# Side-chain chemistry in a nanobody against a MazF-family toxin

An exposed hydrophobic patch surrounded by charged groups asks two things of a binder: it must cover the patch, and it must repay nearby polar groups for the water they lose. That was the problem posed by this site on a MazF-family toxin from Lactobacillaceae, part of a toxin-antitoxin system. All structures and binding effects described here were predicted by computation, and none was measured.

Target sequence: MKIENTDIVYAYVRFSDKSGGKSRPVLIFQMPGYPLIAYKITSRYDNKPDYLKRVFYEIKHWQEAGLRKKSWVDTAFKIDMNRLQIVSIFGQLHIEDVIGLRDFINQL

Starting nanobody (VHH): EVQLVESGGGQVETGGSLRLSCQASGSTSSIQTMAWFRQRPGKEREFVATIRISRGRATYGSSVKGRFTISRDNAKSTVYLQMNSLKPEDTAVYYCYAFWNGRFSWGQGTQVTVSS

Predicted starting complex, target first:
Amino acid sequence: MKIENTDIVYAYVRFSDKSGGKSRPVLIFQMPGYPLIAYKITSRYDNKPDYLKRVFYEIKHWQEAGLRKKSWVDTAFKIDMNRLQIVSIFGQLHIEDVIGLRDFINQL
Amino acid sequence: EVQLVESGGGQVETGGSLRLSCQASGSTSSIQTMAWFRQRPGKEREFVATIRISRGRATYGSSVKGRFTISRDNAKSTVYLQMNSLKPEDTAVYYCYAFWNGRFSWGQGTQVTVSS
Repeated sequence: MKIENTDIVYAYVRFSDKSGGKSRPVLIFQMPGYPLIAYKITSRYDNKPDYLKRVFYEIKHWQEAGLRKKSWVDTAFKIDMNRLQIVSIFGQLHIEDVIGLRDFINQL
Repeated sequence: EVQLVESGGGQVETGGSLRLSCQASGSTSSIQTMAWFRQRPGKEREFVATIRISRGRATYGSSVKGRFTISRDNAKSTVYLQMNSLKPEDTAVYYCYAFWNGRFSWGQGTQVTVSS
């Protein structure tokens, strides 16, 4: 299974203390000059404190990306690729969201 | 580094067709996605069509769906935009984009003019 930049995947994410893990949707994404990493994707936004909401990027084209609900990229929740076991590929981020996410991250 | 050159623009009457080409050069094996955007007079650039190079998957902006088709020729590092049933509101400069290694490249653009 070949994973590419901008893929949205379902992956088992190991806890950093190696006590176990949890499967979740993540975005595989690379900023220029940085290695490929994963970002947490969530559909839970409204109950978050404002300081967390400020780092959540709203995915505009979530249906085309293979997600079932309106979803956000949590740009503060970065996951090293070595903590992932890829289960399946849901889809890929739409080019407008690739542009938007990069711009969003660059403004933080 | 990826460079893009668009061609195929021109003037055509309403209902006509044009085929745009975008040839990539440089680090073309690193290209993940190619896309067409356009800038209509007095407007911001807007999305037209995109294609994932490795998988051939295409998506379209709502104003062109059903009329435009994006395709690729990986051997020539080229993508095409077949534009059918053209309307005056399709008049714009059409830009090719490439997403590669976390970066974007833009072409210079090619003018499409649709007369009534």

Residues are numbered sequentially along each chain, without an antibody numbering scheme.

In the starting model, the binder's A35, F37, F47, T50, Y97, F99 and F104 covered a target helix bearing I95, V98 and I99. Along the polar edge, the binder's CDR2 residues R52, S54 and R55 met the target's N-terminal stretch, including the acidic E4 and D7. Each mutant was made from, and compared with, the best design up to that point, called the working design.

## R57I

Here is what R57I did: it sharply lowered predicted affinity. The binder's R57, in CDR2, had hydrogen-bonded to the backbone of the target's E64, which isoleucine's hydrocarbon side chain cannot do. However, the mutant could not be placed reliably on the target, so the drop could not be pinned on that bond.

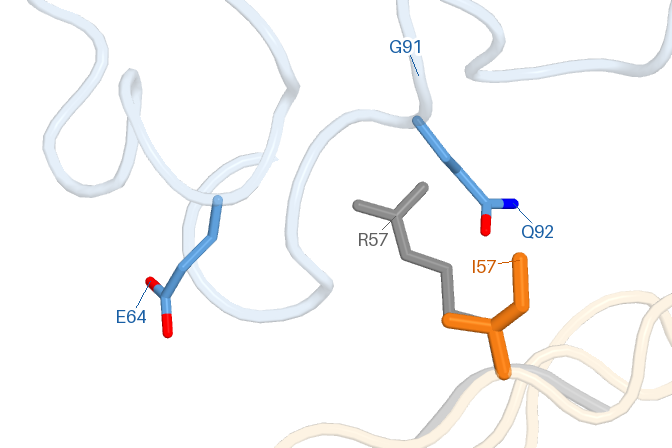
R57I near the target's E64, G91 and Q92, with the old side chain gray, the new one orange and target residues blue. These views use one predicted model apiece and draw its polar contacts as dashes; the discussion ignores those that don't recur across predictions.

## R55H

With R55H, predicted affinity fell far below that of the working design. The binder's R55, in CDR2, had formed a salt bridge with the target's D7 and a hydrogen bond to the backbone of its K2. Histidine is shorter and mostly uncharged at neutral pH, so it probably could not take over. No dependable model of the complex emerged.

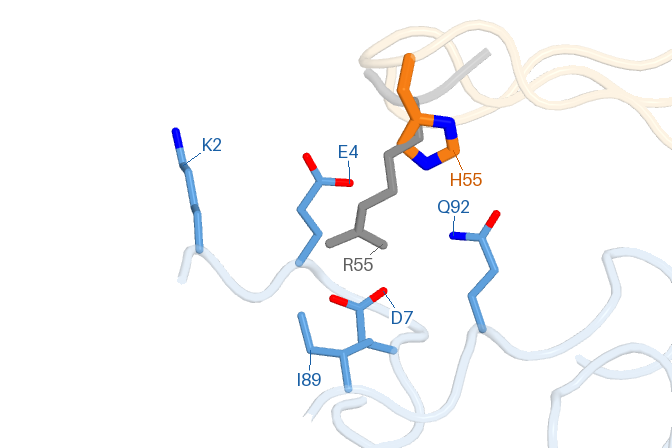
R55H near the target's K2, E4 and D7.

## S54Y

When S54Y was made, predicted binding went down steeply. The binder's S54, also in CDR2, had hydrogen-bonded to the target's E4. Tyrosine keeps a hydroxyl but carries it beyond a bulky ring, plausibly too far out for the same bond. How this mutant would sit was uncertain.

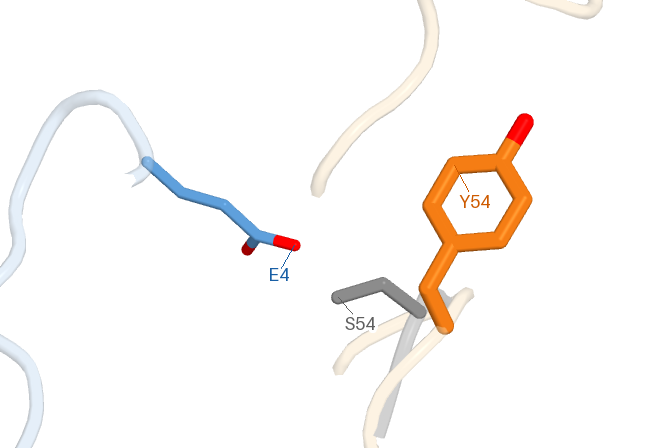
S54Y beside the target's E4.

## S54R

The S54R change badly hurt predicted binding. Arginine might seem a natural partner for the target's E4, but the binder's R52 already formed a salt bridge there. A long cation in place of serine may have crowded that arrangement, although there was no trustworthy pose to confirm it.

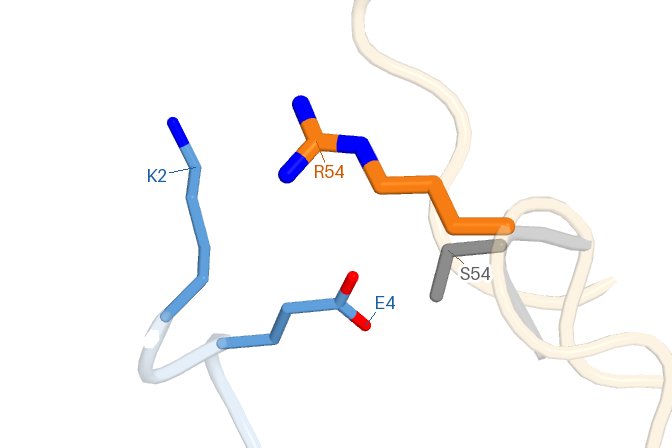
S54R near the target's K2 and E4.

## R55I

Where R55I was made, computed affinity declined. Isoleucine offered neither a charge for the target's D7 nor a side-chain donor for the backbone of its K2. Losing these polar links was a likely cause, though the binding geometry remained unresolved.

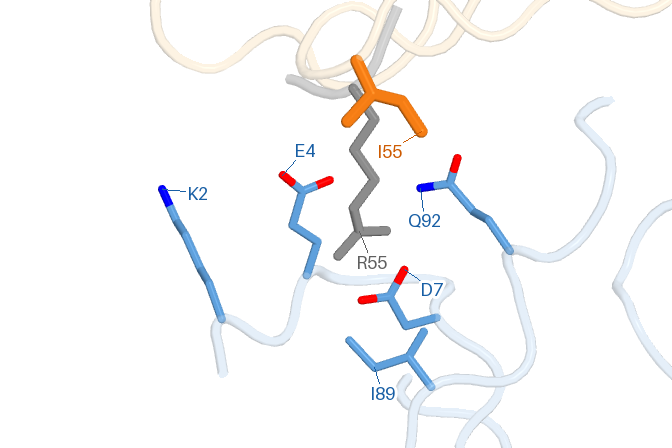
R55I near the target's K2, E4 and D7.

## R103Y

R103Y raised predicted affinity. In CDR3, the binder's R103 had rested against the target's P32, and tyrosine did the same. The partner was unchanged, so the gain may have come from the quality of the fit: aromatic faces stack well on proline rings, and arginine's charge had found no salt bridge here. R103Y was carried into the working design.

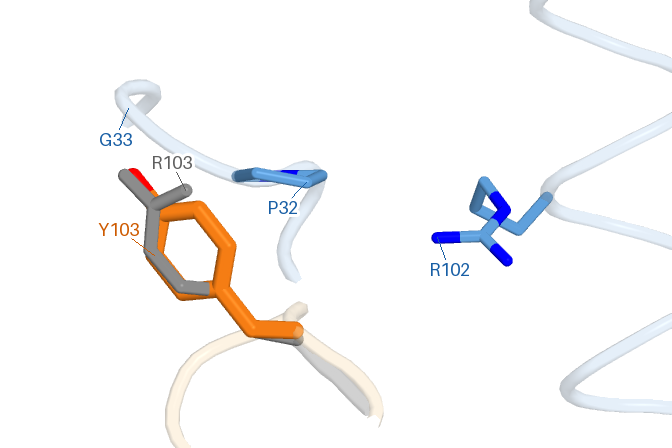
R103Y near the target's P32, G33 and R102.

## S30T

With S30T, predicted affinity stayed close to that of the working design. Neither serine nor threonine at this CDR1 position made lasting contact with the target, so the extra methyl group apparently had little to gain or disturb. Serine was kept.

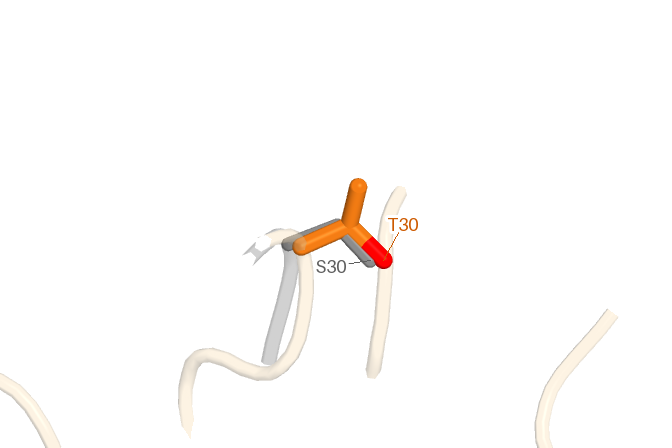
S30T, with no target residue close enough to be drawn.

## R57I on the R103Y background

When R57I was made in the design carrying Y103, predicted binding stayed about level. The hydrogen bond to the backbone of the target's E64 disappeared, and isoleucine only grazed the target's Q92.

The same mutation had been very costly in the starting design. Perhaps Y103 steadied the complex enough to make that bond dispensable, but the contacts did not establish this. An outcome in one background need not transfer to another. R57 was kept.

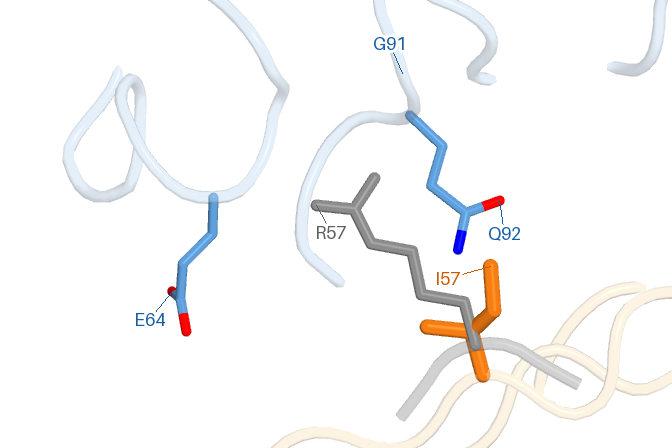
R57I in the Y103 background, near the target's E64, G91 and Q92.

## S54I

The S54I change weakened predicted binding. Isoleucine brushed the target's E4 without replacing serine's hydrogen bond. The binder's R52 also lost its hydrogen bonds to the target's T6 and N5 backbone, and the binder's A35 came away from the target's I95. A branched hydrocarbon here seemed to unsettle the fit well beyond its own position.

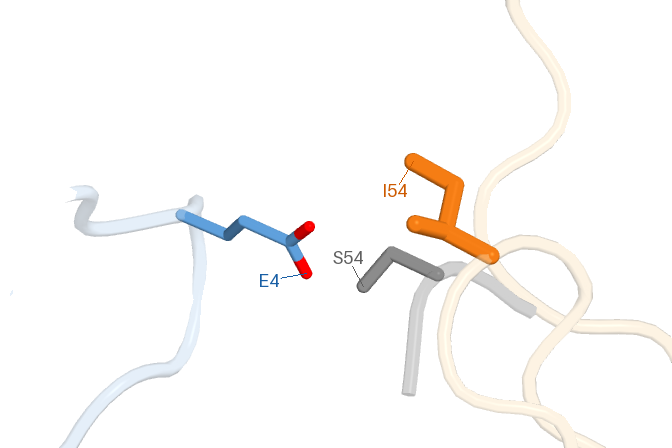
S54I beside the target's E4.

## R55K

Where R55K was made, modelled affinity slipped. Lysine kept the positive charge but held on to neither the target's D7 nor its K2 backbone. The binder's R52 lost its bond to the target's N5 backbone, and the binder's A35 again left the target's I95. Charge alone was evidently insufficient. Arginine's longer reach and flat guanidinium group, which donates hydrogen bonds in several directions, probably mattered too.

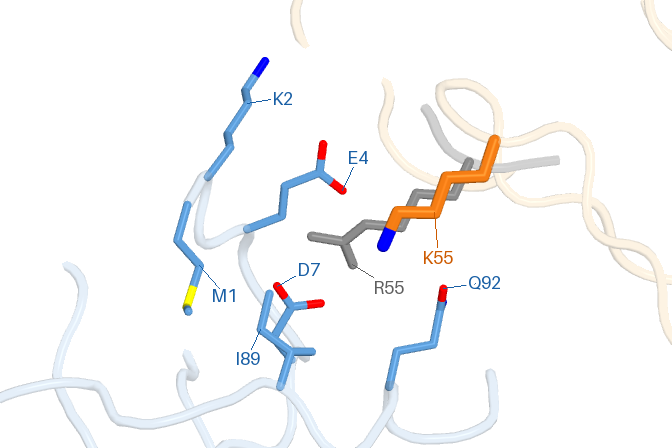
R55K near the target's K2, E4 and D7.

## R57A

R57A left predicted affinity essentially unchanged. Alanine gave up the bond to the target's E64 backbone and made no stable contact of its own, while the binder's Q32 gained a hydrogen bond to the target's N5. Together with the isoleucine result, this suggested that R57 contributed little in this background. The mutation was not adopted.

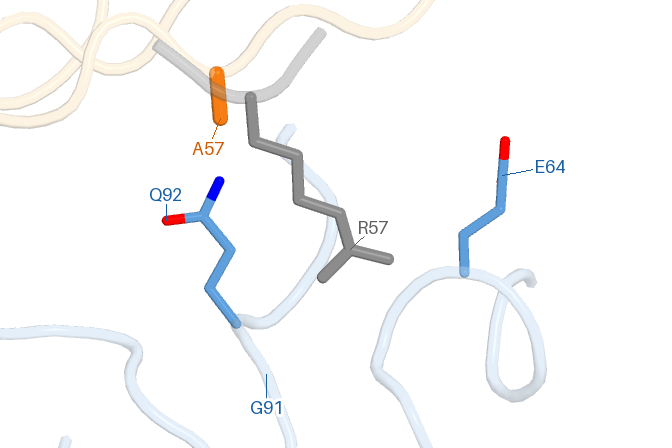
R57A near the target's E64, G91 and Q92.

## S54D

With S54D, predicted affinity dropped far beneath that of the working design. Aspartate replaced the hydroxyl that had bonded to the target's E4 with a second negative charge. Repulsion was a reasonable explanation, though no convincing pose was found. Every replacement for the binder's S54 had been larger and had fared worse, pointing to a need for a small, neutral donor.

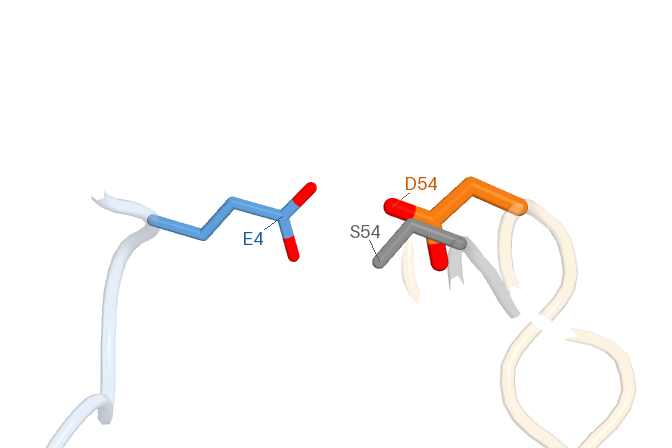
S54D beside the target's E4.

## F104Q

When F104Q was made, predicted binding went up. In the working design, the binder's CDR3 residue F104 had lain against the target's V98, I99 and R102. Glutamine gave up V98 and I99, but stayed against R102 and hydrogen-bonded to it. Elsewhere, the binder's W106 came into contact with the target's I99, and the binder's Q32 bonded to the target's N5.

An amide oxygen is a good acceptor for arginine, so this edge of the patch may have been better served by a polar group, with tryptophan making up some of the lost packing. F104Q joined R103Y in the working design.

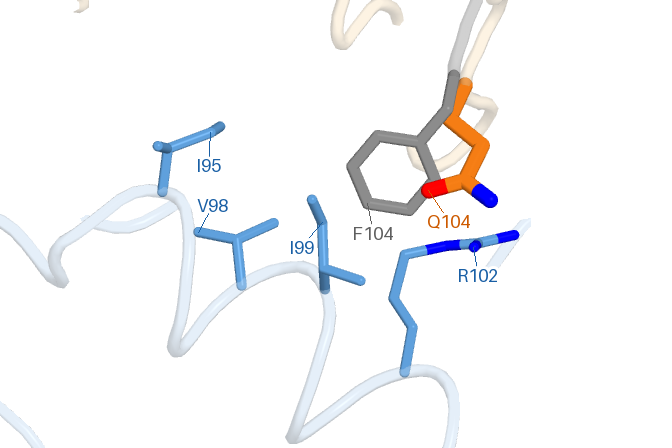
F104Q near the target's I95, V98, I99 and R102.

## G102A

The G102A change was roughly neutral for predicted binding. The binder's G102, in CDR3, had hydrogen-bonded through its backbone to the target's R102, whereas alanine leaned on the target's Q30 and P32. The binder's Q32 switched from the target's N5 to T6, the binder's F99 reached the target's I95, and the binder's R52 lost its bond to the target's N5 backbone. Gains and losses appeared to cancel, and glycine was kept.

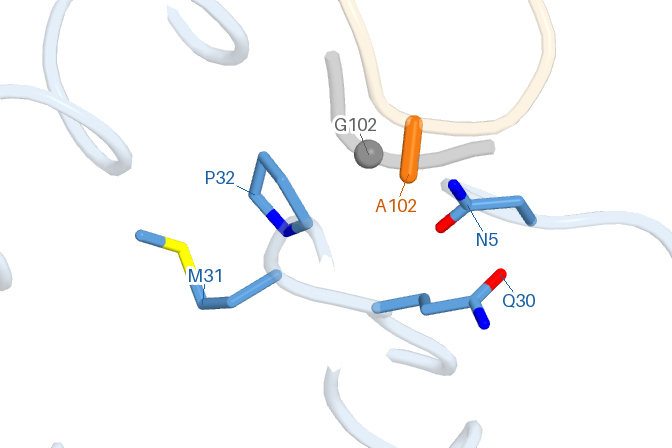
G102A near the target's N5, Q30, M31 and P32.

## Y103L

Where Y103L was made, predicted affinity decreased. Leucine still touched the target's P32, so no missing partner explained the result. Its branched side chain presumably matched the proline ring less well than tyrosine's flat face had.

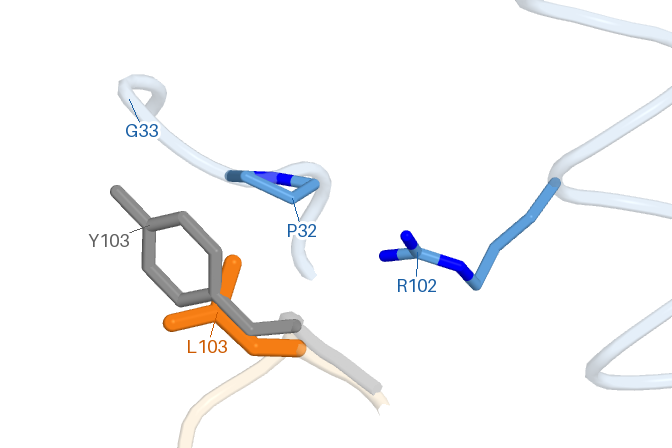
Y103L near the target's P32, G33 and R102.

## A35Y

A35Y greatly lowered predicted affinity. The binder's A35, in CDR1, had sat against the target's I95, which was also enclosed by the binder's F47 and T50. A tyrosine ring probably could not fit where a methyl group had sufficed, although the model was too uncertain to show a clash.

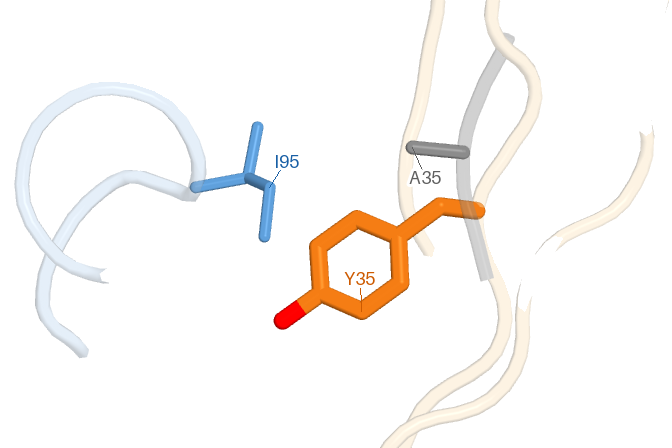
A35Y beside the target's I95.

## Y103I

With Y103I, predicted affinity diminished relative to the working design. Isoleucine kept contact with the target's P32, but the binder's F99 lost its packing against the target's N5. Tyrosine had now outperformed arginine, leucine and isoleucine, suggesting that its ring, and possibly its hydroxyl, offered more than hydrophobicity alone.

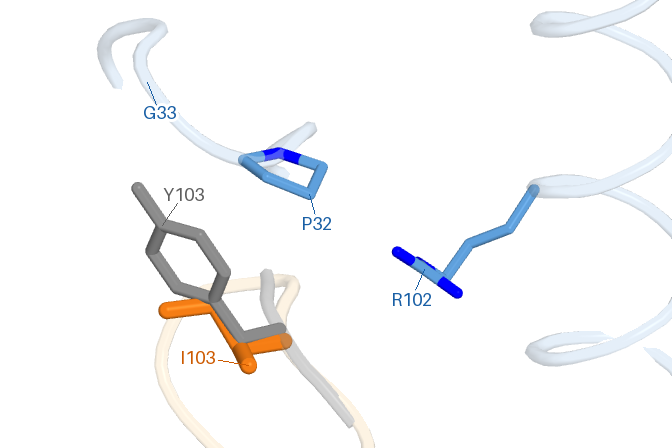
Y103I near the target's P32, G33 and R102.

## Q32N

When Q32N was made, predicted binding rose. The binder's Q32, in CDR1, had packed against and hydrogen-bonded to the target's N5. Asparagine, one methylene shorter, bonded to the backbone of that residue. A less flexible side chain gives up less freedom on binding, and the backbone may have been a steadier partner. Q32N was added to the working design.

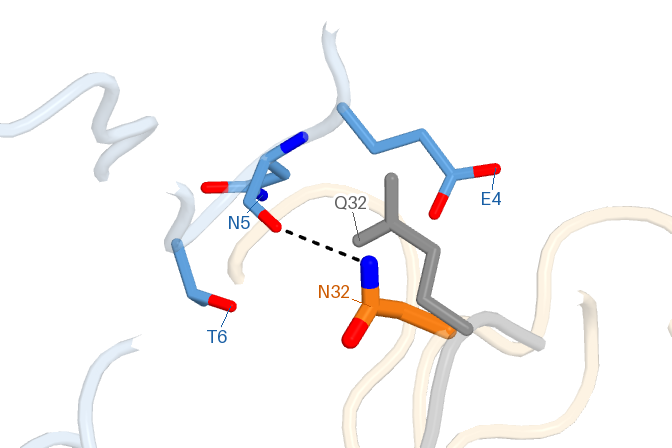
Q32N near the target's E4, N5 and T6.

## R57K

The R57K change made little difference to predicted binding. The binder's R57 had bonded to the target's E64 backbone and lain against its Q92, while lysine only skimmed both. This fitted the tolerance seen at this position since Y103 was introduced. Arginine was kept.

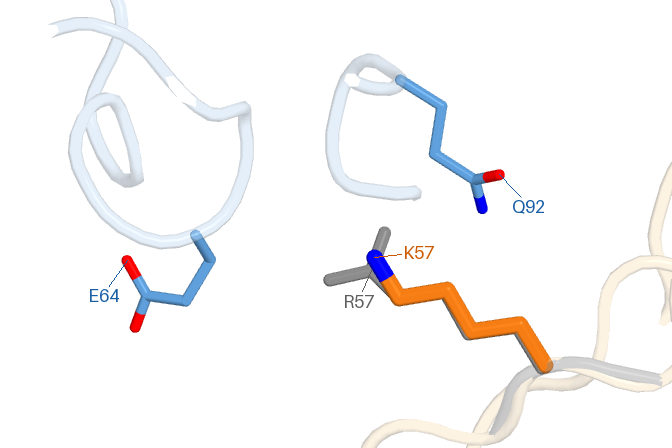
R57K near the target's E64 and Q92.

## The resulting design

The best design overall was Q32N/R103Y/F104Q. Its predicted binding was far better than that of the starting nanobody, and its interface was modelled with confidence.

Final sequence: EVQLVESGGGQVETGGSLRLSCQASGSTSSINTMAWFRQRPGKEREFVATIRISRGRATYGSSVKGRFTISRDNAKSTVYLQMNSLKPEDTAVYYCYAFWNGYQSWGQGTQVTVSS

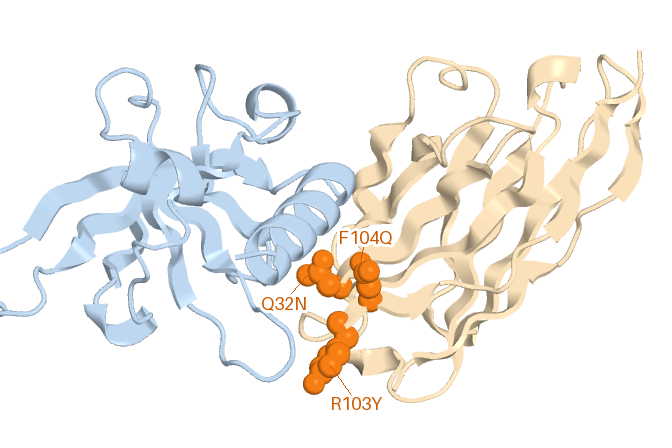
The final complex, with the target pale blue, the binder pale orange and the side chains changed by Q32N/R103Y/F104Q as orange spheres.

## What this target wants from a binder

The predictions favored close, largely nonpolar cover for the target's I95, V98 and I99. The binder supplied it through aromatic F37, F47, Y97 and F99 and small T33, A35 and T50. Of these, only position 35 was varied, and its result argued against bulk there.

At the target's acidic E4 and D7, the predictions favored precise polar geometry: arginine at binder position 55 and serine at 54, alongside the unvaried R52. Larger, acidic or hydrophobic replacements for that serine are best avoided, as are histidine, isoleucine and even lysine at 55.

Around the rim, the models preferred tyrosine at binder position 103 against the target's P32, glutamine at 104 for the target's R102, and asparagine at 32 for the target's N5 backbone. Branched aliphatic side chains at 103 were disfavored. Binder positions 30 and 102 tolerated the small changes tried, while 57 accepted substitutions only in designs that already carried Y103.